Student: How does a binder grip a site where small alanines and bare strand backbone lie beside greasy side chains, an asparagine and several charges? It seems to need both close packing and well-placed polar partners. The target is an N-acetyltransferase domain-containing protein from Planctomycetota, and the binder is a nanobody, numbered sequentially and not by an antibody scheme.

Target: MITNLKKQHAAQVANLHIKGISTGFISSLGVGFVTALYESIAEDKNSFGFVALEDDKVLGFAAFSSNLSKLYKFVIWKKGLKFGFIVARRMLSIQNIKKIGANLFYPKKMKQMNLPDAELLSIVVAPEGRGKGIAKQFTEAGLEECRKRQIEKVKVLVAADNEAANKLYQKCGFQLAAQIDSHGVKSNVFVVKVRNIGI

Starting nanobody: QVQLVESGGGLVRTGGSLRLSCAASGSTSDILFTKWYRQAPGLQREWIATIFTTGYIDYASSVEGRFTGSRENEETVYLYLNNLEPEDTAVYYCEVYLLGSGKSYWGQGTQVTVSS

A model of the two together, with the target as the first chain:
């Protein structure tokens, strides 16, 4: 059953994020940080998400934001002292300092490249939830919510070698807009025009 | 360094059509997109369309359905102006954006005049 992401789901969602996106900088900040991030996504007016539940077990999630800069500001104001300690411990290397900076300036860089503000941030489906069309259902539900919010365009970044995700977004109506190389990672940027879904 | 030349402008009657061209030359291998703008006398420059090298095209709502962009290759794009109205009279400009340098280059513009 797919339902809205709420604060009570944040801990399970954080565990899925870390397992599914294990090499990302956000995952490296630890489960405490990632839990607070998804709590913030559930609370932020400019963000929303979905979970797939089976008997209170989260089998997958998706997260969207219409304004990532405002989400970052919300997280900083709401959780700043807790995160300040966690982030300070990670700033022991110059690589982590650069990664923190890159994440904070990402929305501005995307705007300079003429890409939409609204973004599908992540989709993760647990192994036991795969093969049930959950990721497609999340994408479709997210686009319908974007339409209700009068968001005209949504982007998603996908690693170029993630064949399954690239195919999923193409099937959901996304078009390849740009191919970028950021910090040695080749990514495809897909965009969809969110119109004519109705309400 | 990139040089841009717009062409294909001219005088056309209401309801007519034109094809504008934007041709880039020089160090063009790094182009991410080409944009079309227009500027009528006494008005601010108005964005019309963005044509990415992938073939993805984004249009301003004011012209969607009437104007069509296309890309011939990495250096050359077109803007097809259909069902022209006197309000479409303007100088039409193109801009290219180079991904590696983060720099943009502009052409000199081409005049489109739509008579009633």
């Amino acid at each position: 059953m797919i339902t809205n992401l709420k604060k009570q789901h944040a801990a399970q969602v954080a565990n899925l994020h870390i397992k599914g996106i294990s090499t990302g900088f956000i995952s490296s900040l630890g489960v405490g940080f990632v839990t607070a991030l998804y709590e913030s996504i559930a609370e932020d007016k400019n963000s929303f998400g979905f979970v797939a539940l089976e008997d209170d077990k989260v089998l997958g999630f998706a997260a969207f934001s219409s304004n990532l800069s405002k989400l970052y500001k919300f997280v900083i104001w709401k959780k700043g002292l807790k995160f300040g300690f966690i982030v300070a411990r990670r700033m022991l290397s110059i690589q982590n300092i650069k990664k923190i900076g890159a994440n904070l300036f990402y929305p501005k860089k995307m705007k300079q490249m003429n890409l939409p503000d609204a973004e599908l941030l992540s989709i993760v489906v647990a192994p036991e939830g795969r093969g049930k069309g959950i990721a497609k259902q999340f994408t479709e539900a997210g686009l319908e919510e974007c339409r209700k919010r009068q968001i005209e365009k949504v982007k998603v970044l996908v690693a170029a070698d993630n064949e399954a995700a690239n195919k999923l977004y193409q099937k959901c109506g996304f078009q390849l807009a740009a191919q970028i190389d950021s910090h040695g990672v080749k990514s495809n940027v897909f965009v969809v025009k969110v119109r004519n879904i109705g309400i | 360094q990139v040089q841009l030349v717009e062409s294909g402008g001219g005088l056309v009657r209401t309801g007519g059509s034109l094809r504008l061209s934007c041709a880039a030359s020089g160090s063009t291998s790094d182009i991410l997109f080409t944009k079309w703008y227009r500027q009528a006398p006494g008005l601010q420059r108005e964005w019309i369309a963005t044509i990415f090298t992938t073939g993805y095209i984004d249009y301003a709502s004011s012209v969607e359905g009437r104007f069509t962009g296309s890309r011939e290759n990495e250096e050359t794009v077109y803007l097809y102006l259909n069902n022209l109205e006197p309000e479409d009279t303007a100088v039409y400009y193109c801009e290219v954006y180079l991904l590696g340098s983060g720099k943009s280059y502009w052409g000199q513009g081409t005049q489109v005049t739509v008579s009633s």

Tutor: Every structure and binding outcome here is predicted, not measured. In the starting model, the binder's CDR2 loop lies against the target strand carrying Gln175 to Ala177, while CDR1 meets target Met113 and Asn114, and CDR3 also touches Met113. Each trial mutates the current lead, initially this design.

Student: Would the binder be predicted to bind better or worse after p.Phe52His/p.Tyr97His?

Tutor: Far worse. Binder Phe52, in CDR2, packs against target Leu115 and Ala177, while Tyr97, in CDR3, only grazes target Gln112 and Met113. The variant has no reliable pose. A polar histidine may suit that greasy patch poorly, but the two mutations cannot be separated.

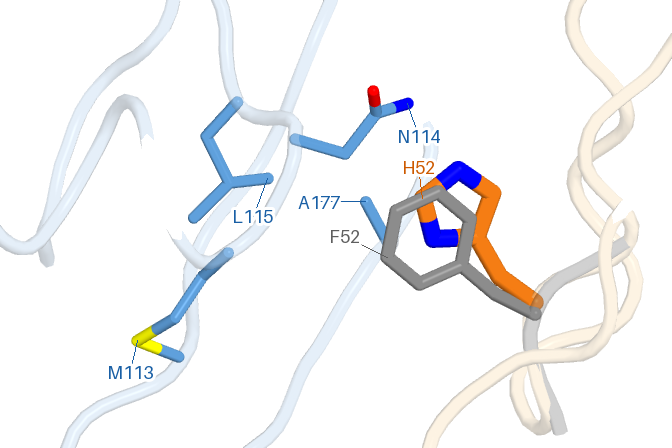
Binder p.Phe52His overlaid on the earlier pose near target Leu115 and Ala177, with the old side chain gray, the new one orange and target residues blue. The close-ups each come from a single predicted structure, whose polar contacts are dashed; the text counts only contacts that most of the models share.

Student: Does p.Tyr56Met reduce the predicted affinity?

Tutor: Yes, sharply. Binder Tyr56, in CDR2, spreads across target Gln175, Ala177, Val191 and Lys193. With methionine, no dependable complex emerges. A flexible chain presumably cannot replace the broad, rigid face of a ring.

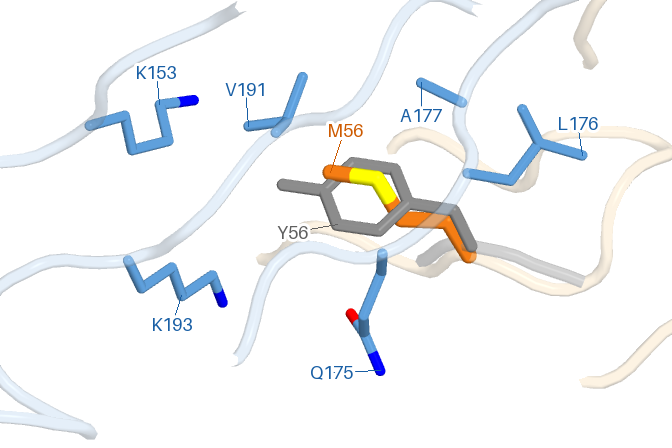
Binder p.Tyr56Met near target Gln175, Ala177, Val191 and Lys193.

Student: Tell me whether p.Phe52Ile leaves predicted binding better or worse than the current lead's.

Tutor: Much worse, with no trustworthy pose. Isoleucine is still hydrophobic, so greasiness alone seems insufficient against target Leu115 and Ala177. The size or flatness of the phenyl ring probably matters too.

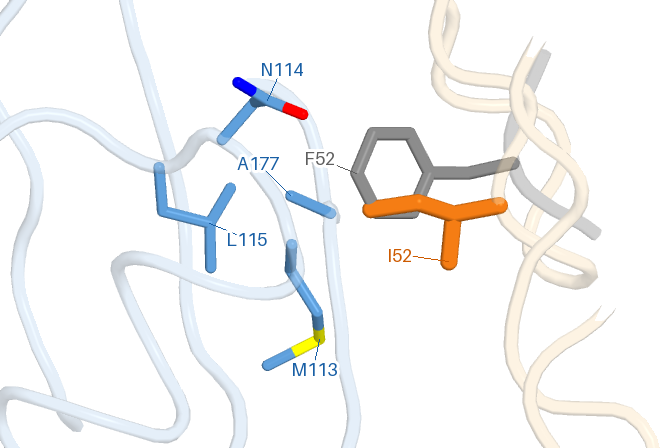
Binder p.Phe52Ile near target Leu115 and Ala177.

Student: With p.Thr54Met/p.Asp58Glu/p.Tyr97Leu, is the binder expected to become less sticky?

Tutor: Yes, far less. In CDR2, binder Thr54 packs on target Leu176 and Ala177 and hydrogen-bonds to their backbone, while Asp58 forms a salt bridge with target Lys153. Methionine lacks the hydroxyl, glutamate moves the charge outward, and leucine replaces the lightly engaged Tyr97. The pose becomes uncertain, and any of these could contribute.

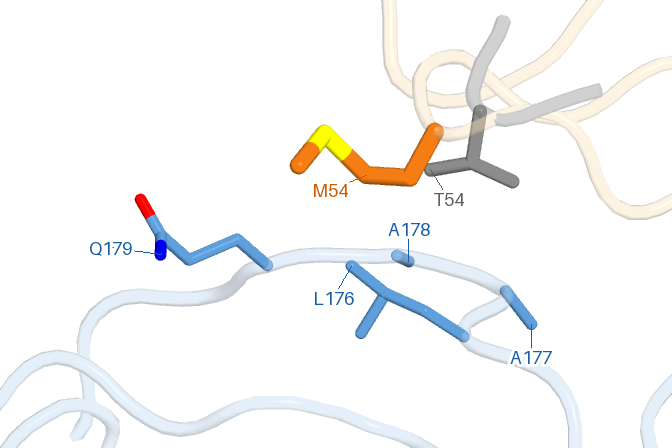
Binder p.Thr54Met near target Leu176, Ala177 and Ala178.

Student: We are deciding which designs to keep, so should p.Leu99Phe bind worse than the current lead?

Tutor: No, it is predicted to bind about the same. Binder Leu99, in CDR3, touches target Met113, and phenylalanine also reaches Lys109 and Ile180. Binder Phe33 gains packing on target Gln112, and Phe52 and Thr54 on Ala178. However, binder Tyr56 and Ile57 let go of target Lys193, and Asp58 loses its packing on Lys153. Gains and losses seem to cancel, and the mutation is not kept.

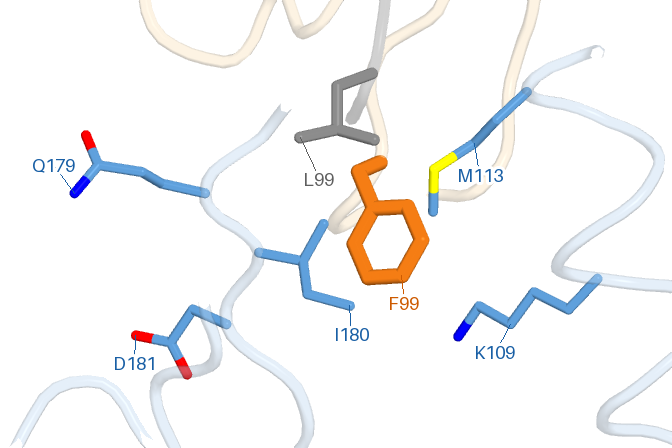
Binder p.Leu99Phe near target Lys109, Met113 and Ile180.

Student: Does p.Tyr56Ile bind less or more avidly in the prediction?

Tutor: Far less avidly, without a settled pose. A short, branched side chain probably cannot span target Gln175, Ala177, Val191 and Lys193 as tyrosine does. Like methionine, it lacks both ring and hydroxyl, so we cannot tell which matters more.

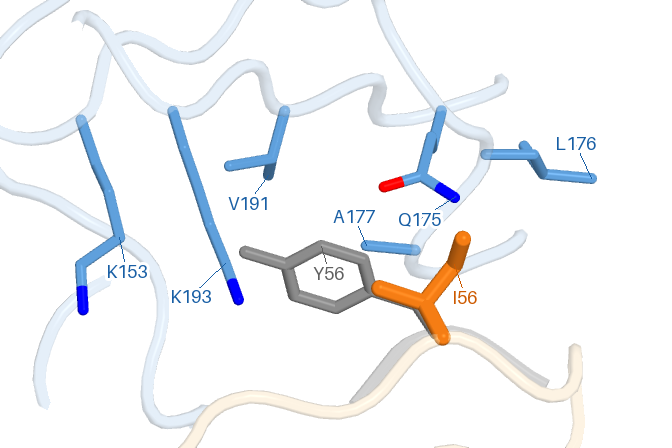
Binder p.Tyr56Ile overlaid on the earlier pose near target Gln175, Ala177, Val191 and Lys193.

Student: Would modelled binding be better or worse after p.Asp58Val/p.Tyr97Lys?

Tutor: Much worse. Valine cannot pair with target Lys153 as aspartate does, and lysine puts a charge where binder Tyr97 brushes target Gln112 and Met113. Either could be responsible, and there is no convincing pose to inspect.

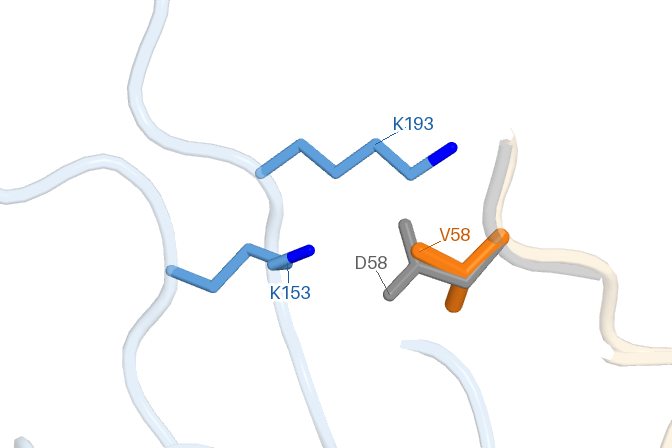
Binder p.Asp58Val overlaid on the earlier pose near target Lys153 and Lys193.

Student: Does p.Asp58Lys/p.Leu99Phe lower the computed affinity?

Tutor: Yes, greatly, and the placement becomes unreliable. Since p.Leu99Phe alone is roughly neutral, suspicion falls on binder Lys58. It replaces the salt bridge to target Lys153 with a likely repulsion between positive charges.

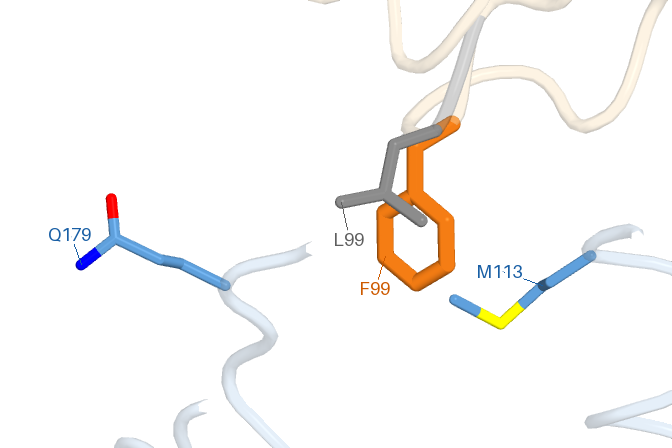
Binder p.Leu99Phe overlaid on the earlier pose near target Met113 and Gln179.

Student: Tell me how p.Leu32Phe/p.Lys35Leu/p.Phe52Asn compares with the current lead.

Tutor: It is predicted to bind far worse. In CDR1, binder Leu32 packs on target Met113 and Ala178, and Lys35 hydrogen-bonds to target Asn114. The mutations add bulk at the first contact, remove the donor from the second, and make position 52 small and polar. No credible pose remains to show which matters most.

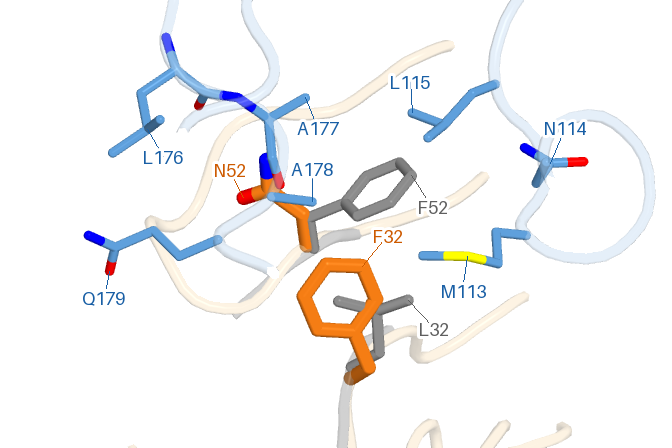
Binder p.Leu32Phe/p.Phe52Asn overlaid on the earlier pose near target Met113, Leu115, Ala177 and Ala178.

Student: With p.Asp58Trp, does the modelled binder become less sticky?

Tutor: Yes, much less, and it finds no assured position. This mutation stands alone, so binder position 58 is clearly sensitive. Tryptophan gives up the compact polar partner for target Lys153 and may also be too bulky there.

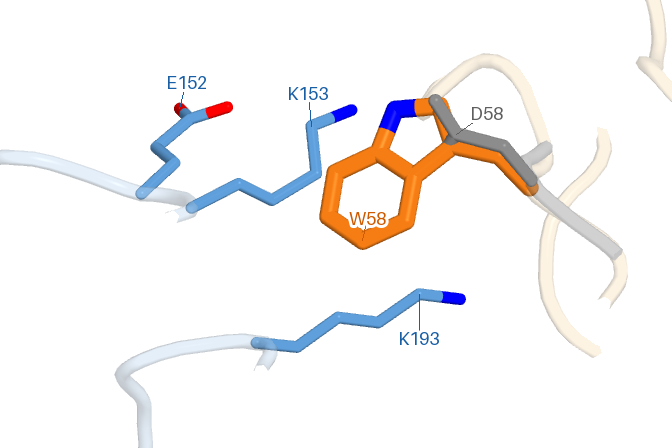
Binder p.Asp58Trp overlaid on the earlier pose near target Glu152, Lys153 and Lys193.

Student: Should we expect p.Phe52Lys/p.Asp58Asn/p.Leu99Asp to bind worse than the current lead?

Tutor: Yes, far worse in the prediction. Charges replace the binder's hydrophobic contacts with target Leu115, Ala177 and Met113, while asparagine removes the charge facing Lys153. Burying charge is costly, but with three mutations and an unresolved pose, none can be judged individually.

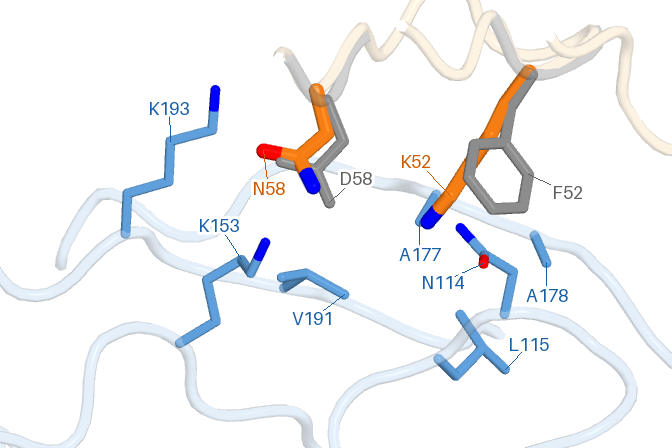
Binder p.Phe52Lys/p.Asp58Asn overlaid on the earlier pose near target Leu115, Lys153 and Ala177.

Student: Is p.Phe52Val/p.Tyr59Trp predicted to bind less or more avidly?

Tutor: Far less avidly, with no firm pose. Binder Tyr59, in CDR2, only skims target Lys193, whereas Phe52 packs on Leu115 and Ala177. Valine is even smaller than isoleucine, so it is the likelier cause, though the larger ring at 59 is not cleared.

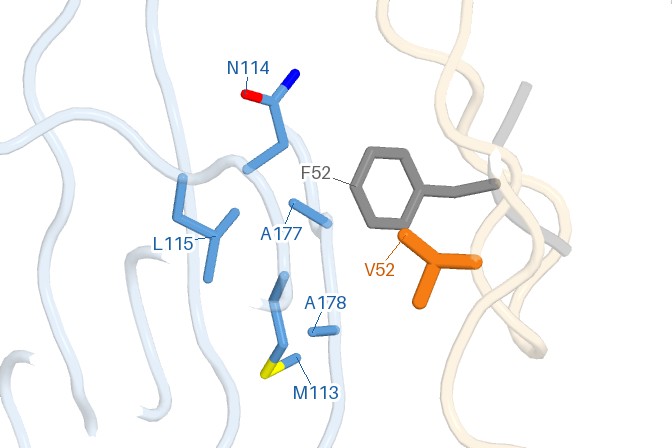
Binder p.Phe52Val near target Leu115, Ala177 and Ala178.

Student: Would the binder be expected to bind better or worse after p.Leu99Asn?

Tutor: Better, and this becomes the current lead. Where binder Leu99 packs on target Met113, Asn99 hydrogen-bonds to target Lys109 through both side chain and backbone. The pose shifts: binder Phe52 now packs on Met113, Phe33 reaches target Gln112, and Lys35 bonds to the Gln112 backbone.

On the other side, binder Tyr56 and Ile57 release target Lys193, and framework Glu64 loses its salt bridge to target Arg195. Phenylalanine at 99 also gives up those Lys193 contacts but brings no net gain, which suggests that hydrogen bonding serves this position better than extra bulk.

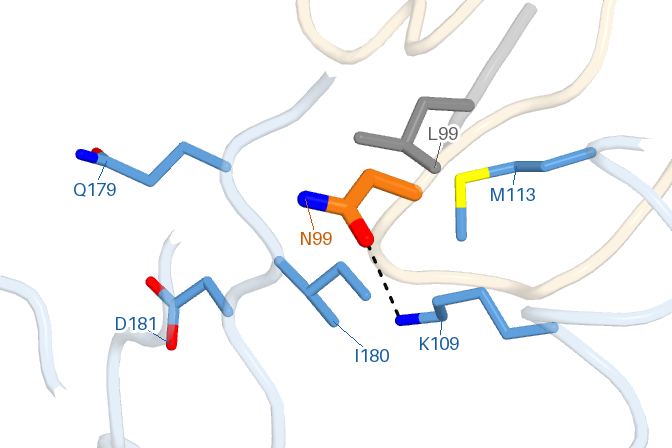
Binder p.Leu99Asn near target Lys109, Met113 and Asp181.

Student: Does p.Asp58Asn/p.Lys103Glu reduce the predicted affinity?

Tutor: No, it raises it, and both mutations join the current lead. Binder Asn58 trades the salt bridge for a hydrogen bond to target Lys153 and adds one to the backbone of Asn114. An amide can donate as well as accept, which may explain the fit. Binder Trp47 and Thr50 gain hydrogen bonds to Asn114, and Asn99 to the backbone of target Asp181, while Glu64 loses a salt bridge with target Lys193.

Position 103, in CDR3, has no lasting target contact before or after, but its charge reversal could still contribute. The earlier variant containing Asn58 probably suffers from its other mutations or its different background.

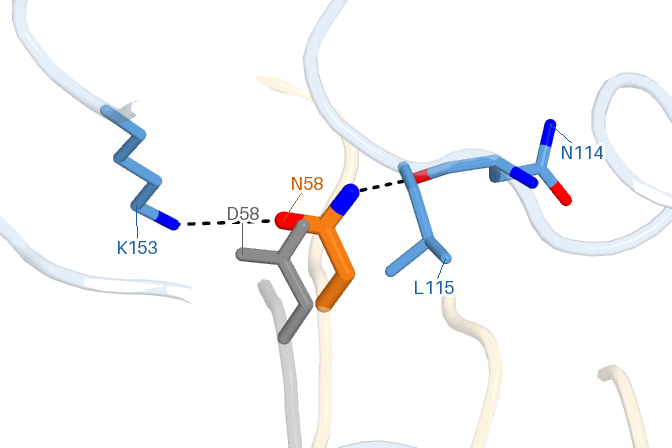
Binder p.Asp58Asn near target Asn114, Leu115 and Lys153.

Student: Tell me whether p.Thr53Lys/p.Gly100Arg/p.Ser101Thr leaves modelled binding better or worse.

Tutor: Better, and all three are carried forward. Binder Gly100, in CDR3, has no stable contact, whereas Arg100 packs against target Asp181. Their opposite charges may help, although the model shows packing and no salt bridge. Positions 53, in CDR2, and 101, in CDR3, make no sustained contact either way. Arginine is a plausible explanation, but it is not tested alone.

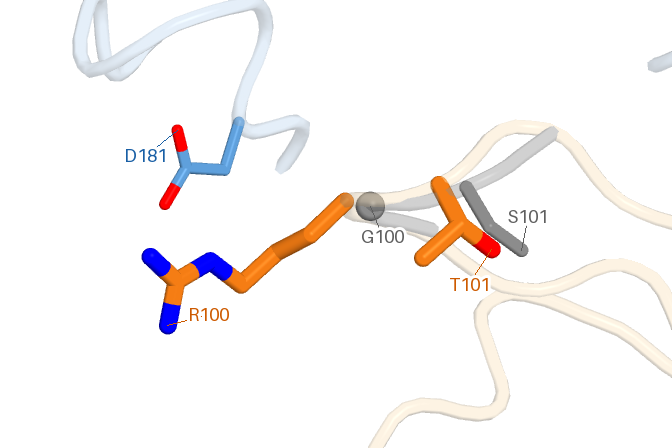
Binder p.Gly100Arg/p.Ser101Thr near target Asp181.

Student: With p.Phe52Ile/p.Arg100Glu, is the binder predicted to become less sticky?

Tutor: Yes, far less, so the current lead stays. Binder Glu100 loses the contact with target Asp181, perhaps through repulsion. Ile52 touches the same target residues as phenylalanine, namely Met113, Leu115, Ala177 and Ala178, so its contacts reveal no penalty, though it fares badly alone in the starting design. Binder Leu32 moves from target Ile180 to Met113, Thr50 gains packing on Met113 and Asn114, and Tyr97 and the Asn99 backbone release target Lys109. Both mutations may share the blame.

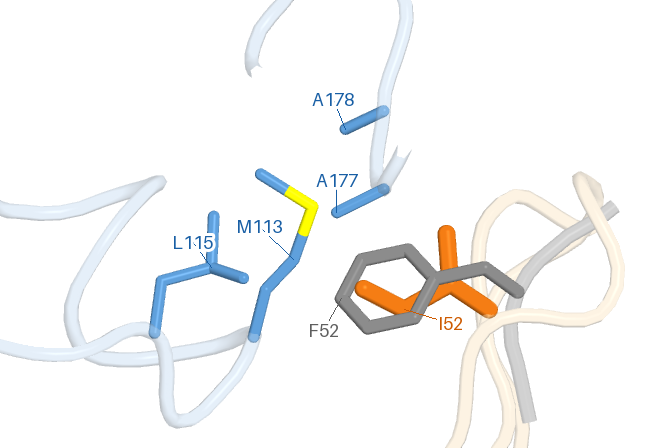
Binder p.Phe52Ile near target Met113, Leu115, Ala177 and Ala178.

Student: Which design comes out best overall?

Tutor: The one carrying p.Thr53Lys/p.Asp58Asn/p.Leu99Asn/p.Gly100Arg/p.Ser101Thr/p.Lys103Glu. It is predicted to bind far better than the start, with a confidently modelled interface.

Final nanobody: QVQLVESGGGLVRTGGSLRLSCAASGSTSDILFTKWYRQAPGLQREWIATIFKTGYINYASSVEGRFTGSRENEETVYLYLNNLEPEDTAVYYCEVYLNRTGESYWGQGTQVTVSS

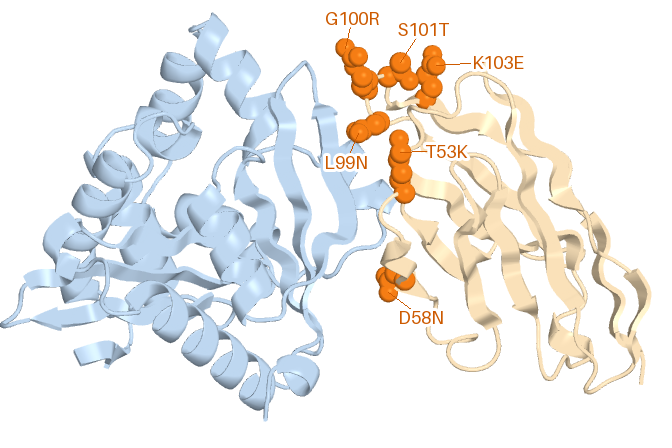
The whole final complex, with the target pale blue, the binder pale orange and side chains that differ from the start as orange spheres.

Student: What does this target want from a binder?

Tutor: The predictions favor an aromatic center with polar contacts around it. They keep binder Phe52 against target Met113, Leu115, Ala177 and Ala178, and Tyr56 across Gln175, Ala177 and Val191. Binder Thr54 bonds to the strand backbone, while Lys35, Trp47 and Thr50 bond to target Asn114, although these roles are not tested individually.

They also favor small amides at binder positions 58 and 99. Asn58 links target Lys153 with the Asn114 backbone, and Asn99 links Lys109 with the backbone of Gln179 and Asp181. Arginine at 100, beside target Asp181, is a more tentative preference.

They disfavor aliphatic replacements for the rings at 52 and 56, bulk or positive charge at 58, and possibly negative charge at 100.